Biochemist: The binder, an antibody Fv, covers a mostly helical surface and an adjoining loop on a tautomerase from Lactobacillaceae. Residues are numbered sequentially along each chain.

The target is: MPLLRFDLYKAGWEDKSRVKQLLDLSYEVMRETFGAPEGDRYQIVSYHEPEDFIMADTGLGFTRTNQFISLSVRTRPRTTEQKENFYRELVARIHSDLGIDPQDVMINLVSNTDEDWSFGLGKAQFLTGDL

The starting design is: VH: QVQLTESGPGLVAPSQSLSITCTVSGFSLTTSRIHWVRQPPGKGLEWLVVILSSGNKHYNSALKSRLSISKDNSKSQVFLKMNSLQTDDTAMYYCARDVALSYWGQGTTLTVSS VL: DIELTQSPATLSVTPGDSVSLSCRASQSVLFLFHWYQQKSHESPRLLIKYADLRVSGIPSRFSGSGSGTDFTLSINSVETEDFGMYFCQQAYNNPQTFGGGTKLEIK

Modelled complex:
């Protein structure tokens, strides 16, 4: 049940068909690399003005543009291999499909556990056996 | 099983046009991308073009004026056309799938000779 | 166009030897770089994708390393089935390009 949050510059992402492409390809890569069931899709997009979205290059010498993508992923644990596959496949797909330079993609992954999820009704469905 | 199969005319005269077909099975063209790559006899590989699942296309700019690519998702076929053939267009022509070329057809030979 | 220079052009080895094949890009291609094997009269076969990720079904004696401009394919304990041509590819810029190849042959 990975939850994906995309933070984007509003000015670079006015074309909603490109946003849809980003969401679709990200879902495909997430399924392929993390082994999620079909239809297991949770995605949020937020748009920002430049003064509200300060993204440094971390001293790595990157050139960031208004096509920049900050992706936050919350999910139950994945192996280092699965995570590295996810980073590379996603960035390669974003580059090939949308023409976005790999320097414009930042990914942060946060692992949590069964008790950290409630999908509704005030229940922890991974603990109750519902999931 | 994922399978790609190229078919084409084999022998073509200079200045004529090439039309070759990649027929795929075991996967859908609505969720995949197909590249064309050629290899002259005894030589290396040259990337020609890709068609994305969306139908968007990217051409090798050196050949763009002579190339076109299209597909028919319902027939599971990808079509490569090349105009104004020259003898140096003689090569094995491959179709291949994915961003990294994970699956290749067996290739079809084109000979351009008078 | 990004030029890929493979070296050596030919590598003559005895089965059981360990070898390294080099590919250098004329400018950075980051990790968008792949290795292929091609045996006589066969289609290319993807070995290593994204610089260092071995493709499912490829023997563990094959490994890739490098990033940016300098890339290496290593074969630990060459087997008789490994003889053939090896090509590198960049997929960072259009046109995508391949190296000229390294022939791995029996000594």
């Amino acid at each position: 049940m990975p939850l994906l949050r995309f933070d984007l510059y509003k000015a670079g992402w006015e074309d909603k068909s490109r946003v849809k492409q980003l969401l679709d390809l990200s879902y495909e890569v997430m399924r392929e690399t993390f082994g999620a069931p079909e239809g297991d899709r949770y995605q949020i997009v937020s748009y920002h003005e430049p003064e509200d979205f300060i993204m440094a290059d971390t001293g790595l010498g990157f050139t960031r543009t208004n096509q920049f993508i900050s992706l936050s992923v919350r999910t139950r644990p994945r192996t280092t291999e699965q995570k590295e596959n996810f980073y590379r496949e996603l960035v390669a797909r974003i580059h090939s499909d949308l023409g976005i330079d790999p320097q414009d993609v930042m990914i942060n992954l946060v692992s949590n556990t069964d008790e950290d999820w409630s999908f509704g009704l005030g229940k922890a469905q991974f603990l109750t056996g519902d999931l | 099983q994922v399978q790609l199969t190229e078919s084409g005319p084999g022998l073509v005269a200079p200045s004529q046009s090439l039309s070759i077909t990649c027929t795929v099975s075991g996967f859908s063209l609505t969720t995949s991308r197909i590249h064309w790559v050629r290899q002259p006899p005894g030589k290396g590989l040259e990337w020609l073009v890709v068609i994305l699942s969306s139908g968007n296309k990217h051409y090798n700019s050196a050949l763009k004026s002579r190339l076109s690519i299209s597909k028919d998702n319902s027939k599971s076929q990808v079509f490569l056309k090349m105009n104004s053939l020259q003898t140096d267009d003689t090569a094995m022509y491959y179709c291949a799938r994915d961003v990294a070329l994970s699956y290749w057809g067996q290739g079809t030979t084109l000979t351009v000779s008078s | 166009d990004i030029e890929l220079t493979q070296s050596p052009a030919t590598l003559s080895v005895t089965p059981g030897d360990s070898v390294s094949l080099s590919c250098r890009a004329s400018q950075s291609v980051l990790f968008l770089f792949h290795w292929y094997q091609q045996k006589s009269h066969e289609s290319p076969r993807l070995l290593i994708k994204y610089a260092d990720l071995r493709v499912s079904g490829i023997p563990s004696r094959f490994s890739g390393s490098g990033s940016g401009t300098d890339f290496t394919l290593s074969i630990n304990s060459v087997e008789t089935e490994d003889f053939g041509m090896y090509f590198c590819q960049q997929a960072y810029n259009n046109p995508q390009t391949f190296g000229g190849g390294t022939k791995l042959e029996i000594k």

What are we comparing?

Structural biologist: Each trial is judged against the template, the best design so far. All structures and changes in binding are computed, not measured.

Biochemist: What does VL L30N do, in CDR-L1?

Structural biologist: It is predicted to strengthen binding and joins the template. Asparagine rests against the target's P102 just as leucine does, so the contacts don't explain the gain.

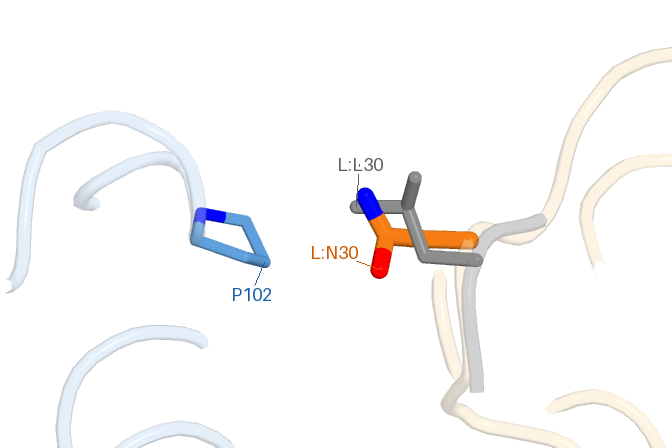
VL L30N beside target P102, with the old side chain gray, the new one orange and target residues blue. Only one of the repeated predictions is pictured each time, with dashes for its possible hydrogen bonds; the text counts only contacts that most of the models share.

Biochemist: And VH T31N, in CDR-H1?

Structural biologist: The prediction is essentially unchanged, so threonine stays. It lies against target E28, whereas asparagine only grazes E32, suggesting that the E28 contact contributes little.

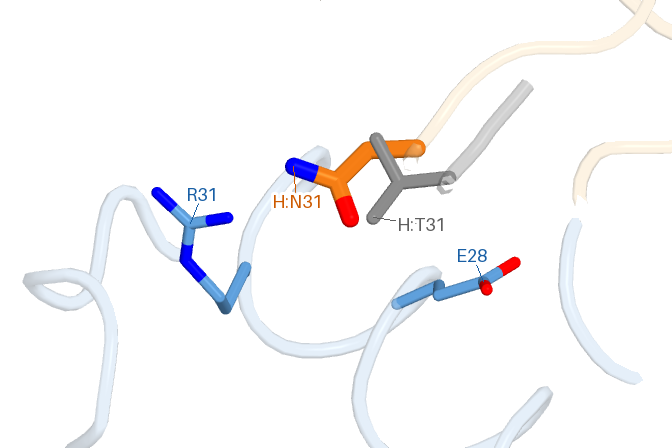
VH T31N with target E28 and R31.

Biochemist: What about VL Y50K, in CDR-L2?

Structural biologist: The modelled interaction gets much weaker. Tyrosine lies across target R88, E89 and A92, hydrogen-bonding to E89 and making a backbone hydrogen bond with R88. Lysine yields no reliable bound arrangement, perhaps because a flexible chain cannot replace that broad ring.

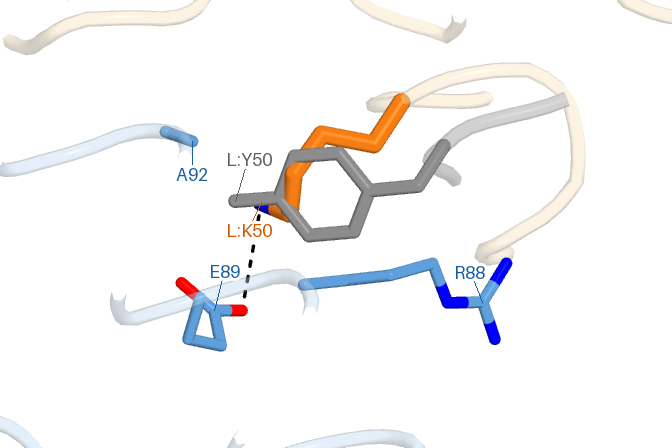
VL Y50K with target R88, E89 and A92.

Biochemist: How does VH R33K fare, in CDR-H1?

Structural biologist: It comes out behind in the prediction. Arginine hydrogen-bonds to target S96 and forms a salt bridge with D97, but sits near the like-charged R93. Lysine keeps both bonds, and VH V99 reaches target A92. However, VH L52 loses D97 and VH D98 approaches the similarly negative E32, which may account for the cost.

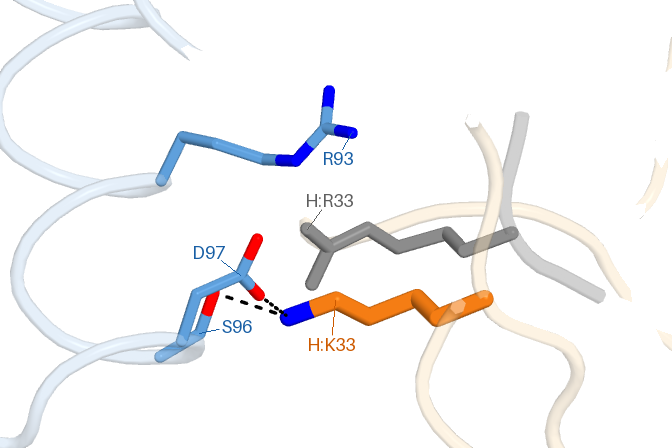
VH R33K with target R93, S96 and D97.

Biochemist: What happens with VL Y50P?

Structural biologist: The predicted effect is strongly negative, and the Fv cannot be placed with confidence. Proline lacks tyrosine's reach and hydroxyl, and may also distort the loop.

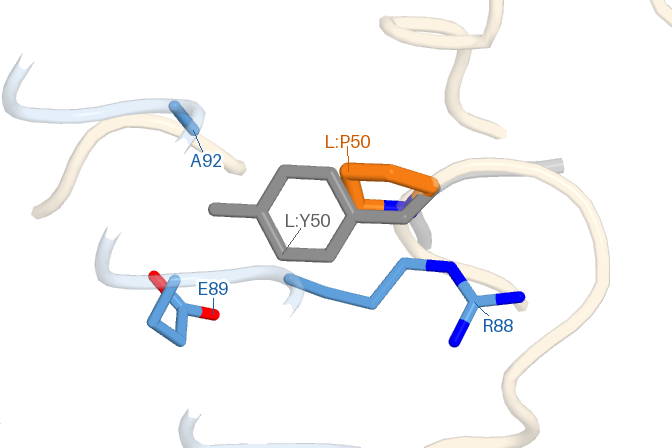
VL Y50P with target R88, E89 and A92.

Biochemist: And VL Y50Q?

Structural biologist: It is predicted to weaken binding. Glutamine still touches target R88, but the hydrogen bonds and the contacts with E89 and A92 disappear. Elsewhere, VL L53 loses target E84 and VH T31 loses E28, while VL Y92 settles closer against D101. Polarity alone seems a poor replacement for tyrosine.

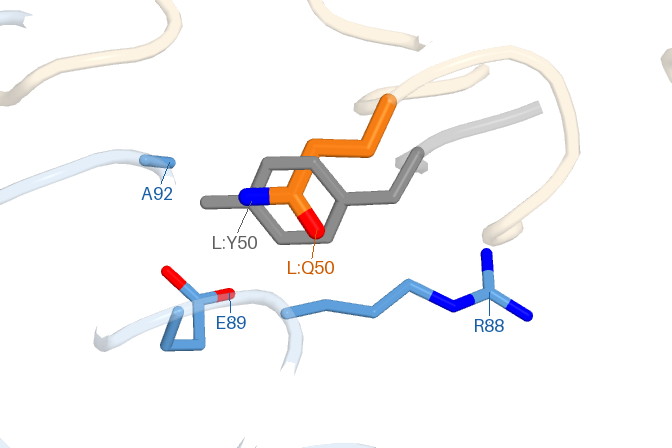
VL Y50Q with target R88, E89 and A92.

Biochemist: Suppose we combine VH L52Y and H58L with VL K49R and Y50W?

Structural biologist: That falls far behind in the prediction. Tryptophan preserves tyrosine's contacts, and VL R49, in the framework, keeps the salt bridge to target E89 but drops a hydrogen bond to N85. In CDR-H2, Y52 only brushes S96 and D97, where leucine sits against D97, and L58 loses a faint touch on S96. No single substitution can be blamed.

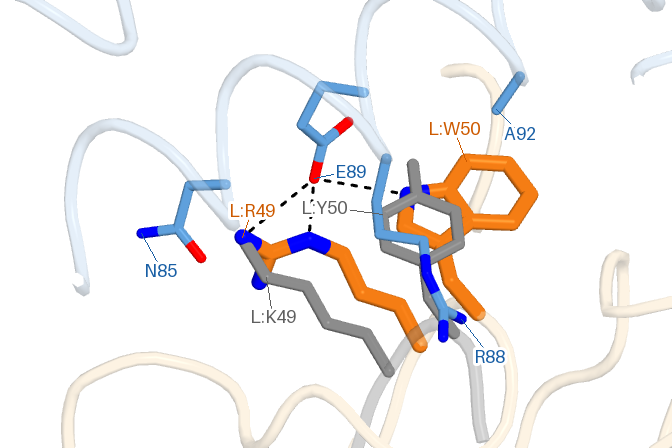
VL Y50W and K49R with target N85, R88, E89 and A92.

Biochemist: What about VH L52I with VL N30I, D52S and L53I?

Structural biologist: Predicted binding weakens sharply. VH I52 and VL I30 keep their partners, target D97 and P102. But VL S52 reduces a salt bridge with R88 to a hydrogen bond, VL I53 loses E84, and VL F31 loses P102. The missing charge pair is a plausible cause, though it isn't isolated.

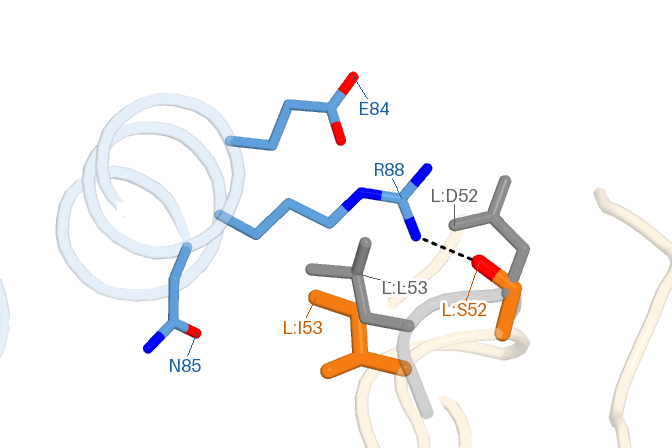
VL L53I and D52S with target E84, N85 and R88.

Biochemist: What does VH R33Y give?

Structural biologist: A tie in the prediction, so the template stands. Tyrosine leans on target R93 and hydrogen-bonds to D97, giving up the salt bridge and the S96 bond. VH S53 gains a hydrogen bond to E28, while VL L53 loses E84. Relief of charge repulsion may offset the losses.

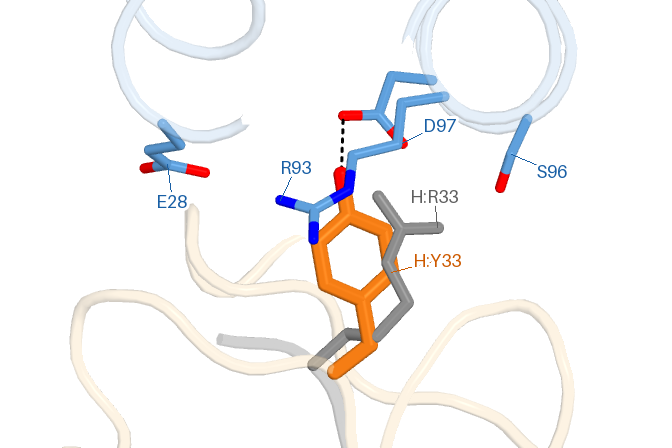
VH R33Y with target E28, R93, S96 and D97.

Biochemist: And VH R33S with VL F31N, Y50R and L53F?

Structural biologist: The modelled interaction gets far weaker, with no dependable docking. The template's VL F31 covers target R88, V91 and P102, and VL L53 meets E84 and R88. Removing the rings of both VL F31 and Y50 could strip that patch of its packing, but the other substitutions may contribute.

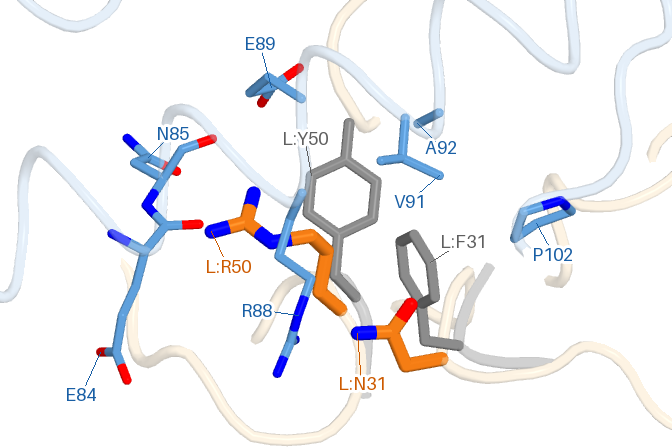
VL Y50R and F31N, laid onto the template's pose, with target E84, N85, R88, E89, V91, A92 and P102.

Biochemist: How about VL Y92N, in CDR-L3?

Structural biologist: The predicted effect is negative. Tyrosine lies against target H95 and hydrogen-bonds to D101. Asparagine keeps the backbone hydrogen bond with H95 and adds another bond to it, but loses the packing and the link to D101, probably because it is too short.

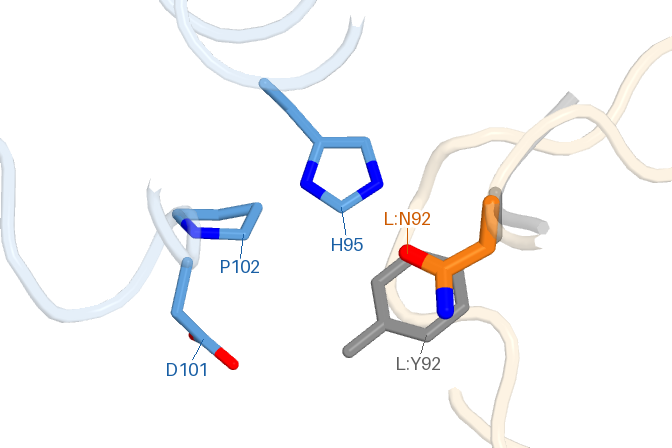
VL Y92N with target H95, D101 and P102.

Biochemist: What does VH R33Q do?

Structural biologist: The modelled interaction gets stronger, and this becomes the template. Glutamine hydrogen-bonds to both target S96 and D97 without putting a positive charge beside R93. VH T31 gains a backbone hydrogen bond with R93 and VH V99 meets A92, although VH L52 leaves D97. Since tyrosine only ties, the benefit probably comes from being neutral while keeping both partners.

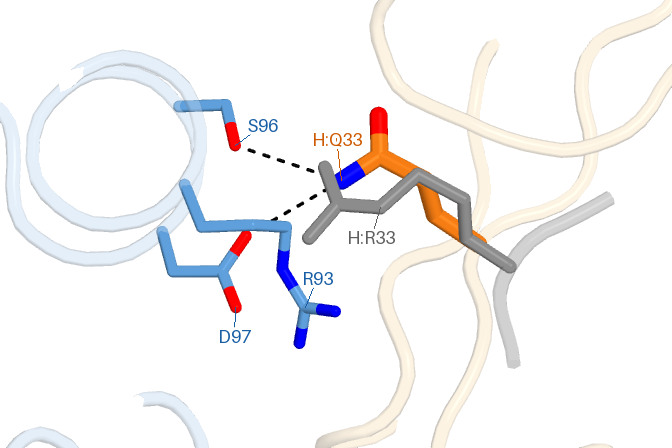
VH R33Q with target R93, S96 and D97.

Biochemist: And VL L32M, in CDR-L1?

Structural biologist: Predicted binding holds about level, so leucine stays. Both hydrophobic side chains nestle against target A92 and H95, apparently serving equally well.

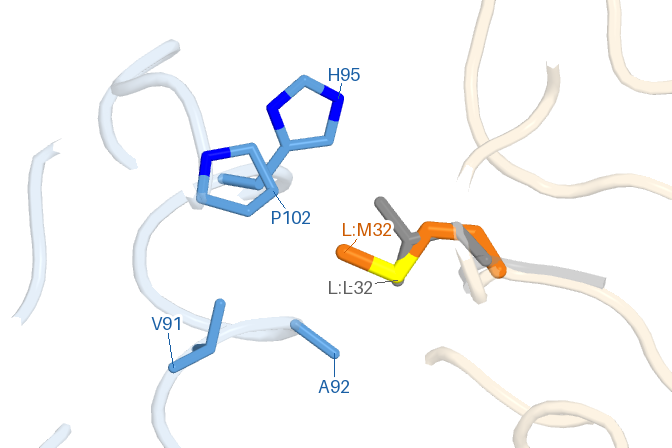
VL L32M with target V91, A92, H95 and P102.

Biochemist: What about VH Q33F and V99I with VL F31D and Y50F?

Structural biologist: Together they are predicted to weaken binding greatly, and no trustworthy complex emerges. The phenylalanines lack the polar groups that bond to target S96, D97 and E89, and aspartate brings a charge where a ring covers V91 and P102. Isoleucine also enlarges the CDR-H3 valine beside A92 and R93. Their separate costs are unknown.

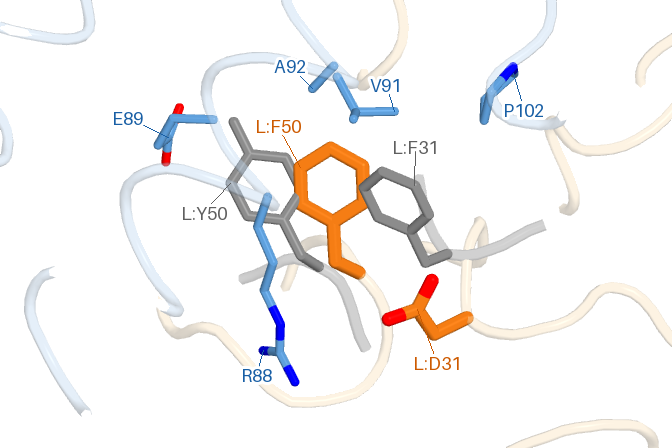
VL Y50F and F31D with target R88, E89, V91, A92 and P102.

Biochemist: And VH S53N with VL K49R, Y50W and L53I?

Structural biologist: The predicted effect is heavily negative. The VL substitutions keep their contacts with target R88, E89 and A92, and VH N53, like serine, only skims the surface. Yet VH T31 loses its bond with R93, and VH V99 leaves A92 and R93. Bulkier side chains might shift the Fv, but the culprit is unclear.

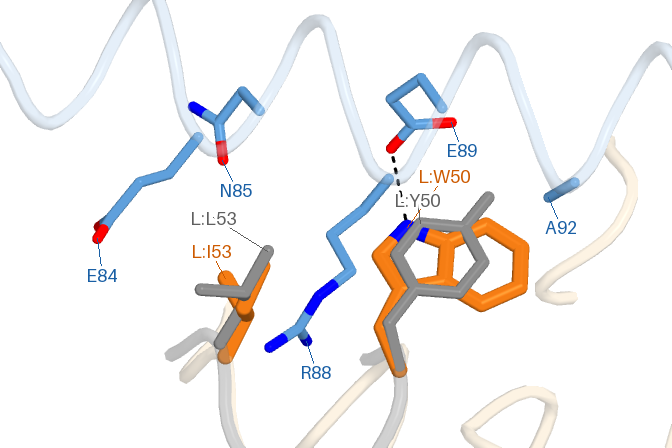
VL Y50W and L53I with target E84, N85, R88, E89 and A92.

Biochemist: What about VH N56Q with VL L32M, F33L and A91S?

Structural biologist: This comes out ahead in the prediction and becomes the template. VH Q56 grazes target D97 instead of Q21. VL M32 keeps A92 and H95, VL S91 still just brushes H95, and VL position 33 has no lasting target contact either way. The gains lie elsewhere: VL K49 hydrogen-bonds to N85, and VL Y92 reaches P102. The effect may be indirect, and L32M alone makes no clear difference.

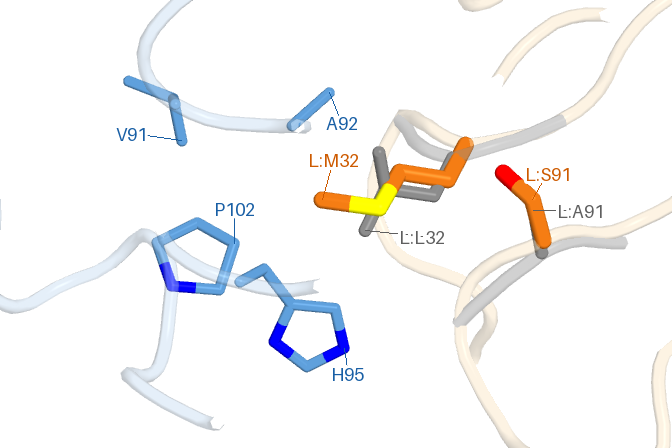
VL L32M and A91S with target V91, A92, H95 and P102.

Biochemist: Which design is best overall?

Structural biologist: That one, carrying VH R33Q and N56Q with VL L30N, L32M, F33L and A91S. It is predicted to bind far more strongly than the start, with a confidently modelled interface.

Its sequence is: VH: QVQLTESGPGLVAPSQSLSITCTVSGFSLTTSQIHWVRQPPGKGLEWLVVILSSGQKHYNSALKSRLSISKDNSKSQVFLKMNSLQTDDTAMYYCARDVALSYWGQGTTLTVSS VL: DIELTQSPATLSVTPGDSVSLSCRASQSVNFMLHWYQQKSHESPRLLIKYADLRVSGIPSRFSGSGSGTDFTLSINSVETEDFGMYFCQQSYNNPQTFGGGTKLEIK

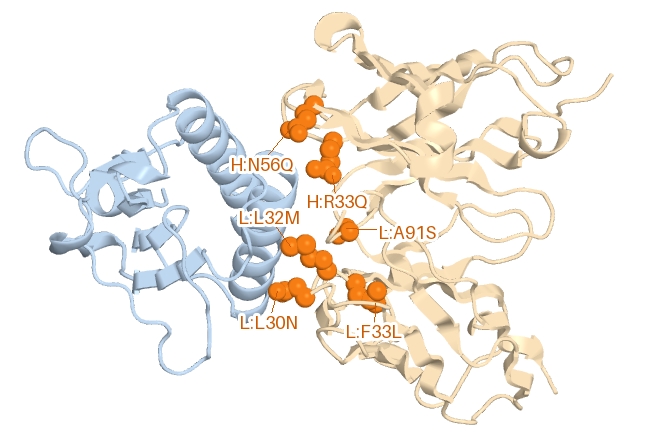
The whole final complex, with the target pale blue, the binder pale orange and side chains that differ from the start as orange spheres.

Biochemist: So what does this target want from a binder?

Structural biologist: The predictions favor tyrosine at VL 50, spanning target R88, E89 and A92, and at VL 92, bridging H95 and D101. They favor neutral, hydrogen-bonding glutamine at VH 33 for S96 and D97, asparagine over leucine at VL 30, and either leucine or methionine at VL 32.

The best design also keeps VL F31 over V91 and P102, and salt bridges from VL K49 to E89, VL D52 to R88 and VH R97 to E32, though none is tested alone. The predictions argue against lysine at VH 33, beside target R93, and against replacing either tyrosine: every design without VL Y50 falls behind, even those with another aromatic ring there, though those carry other substitutions too.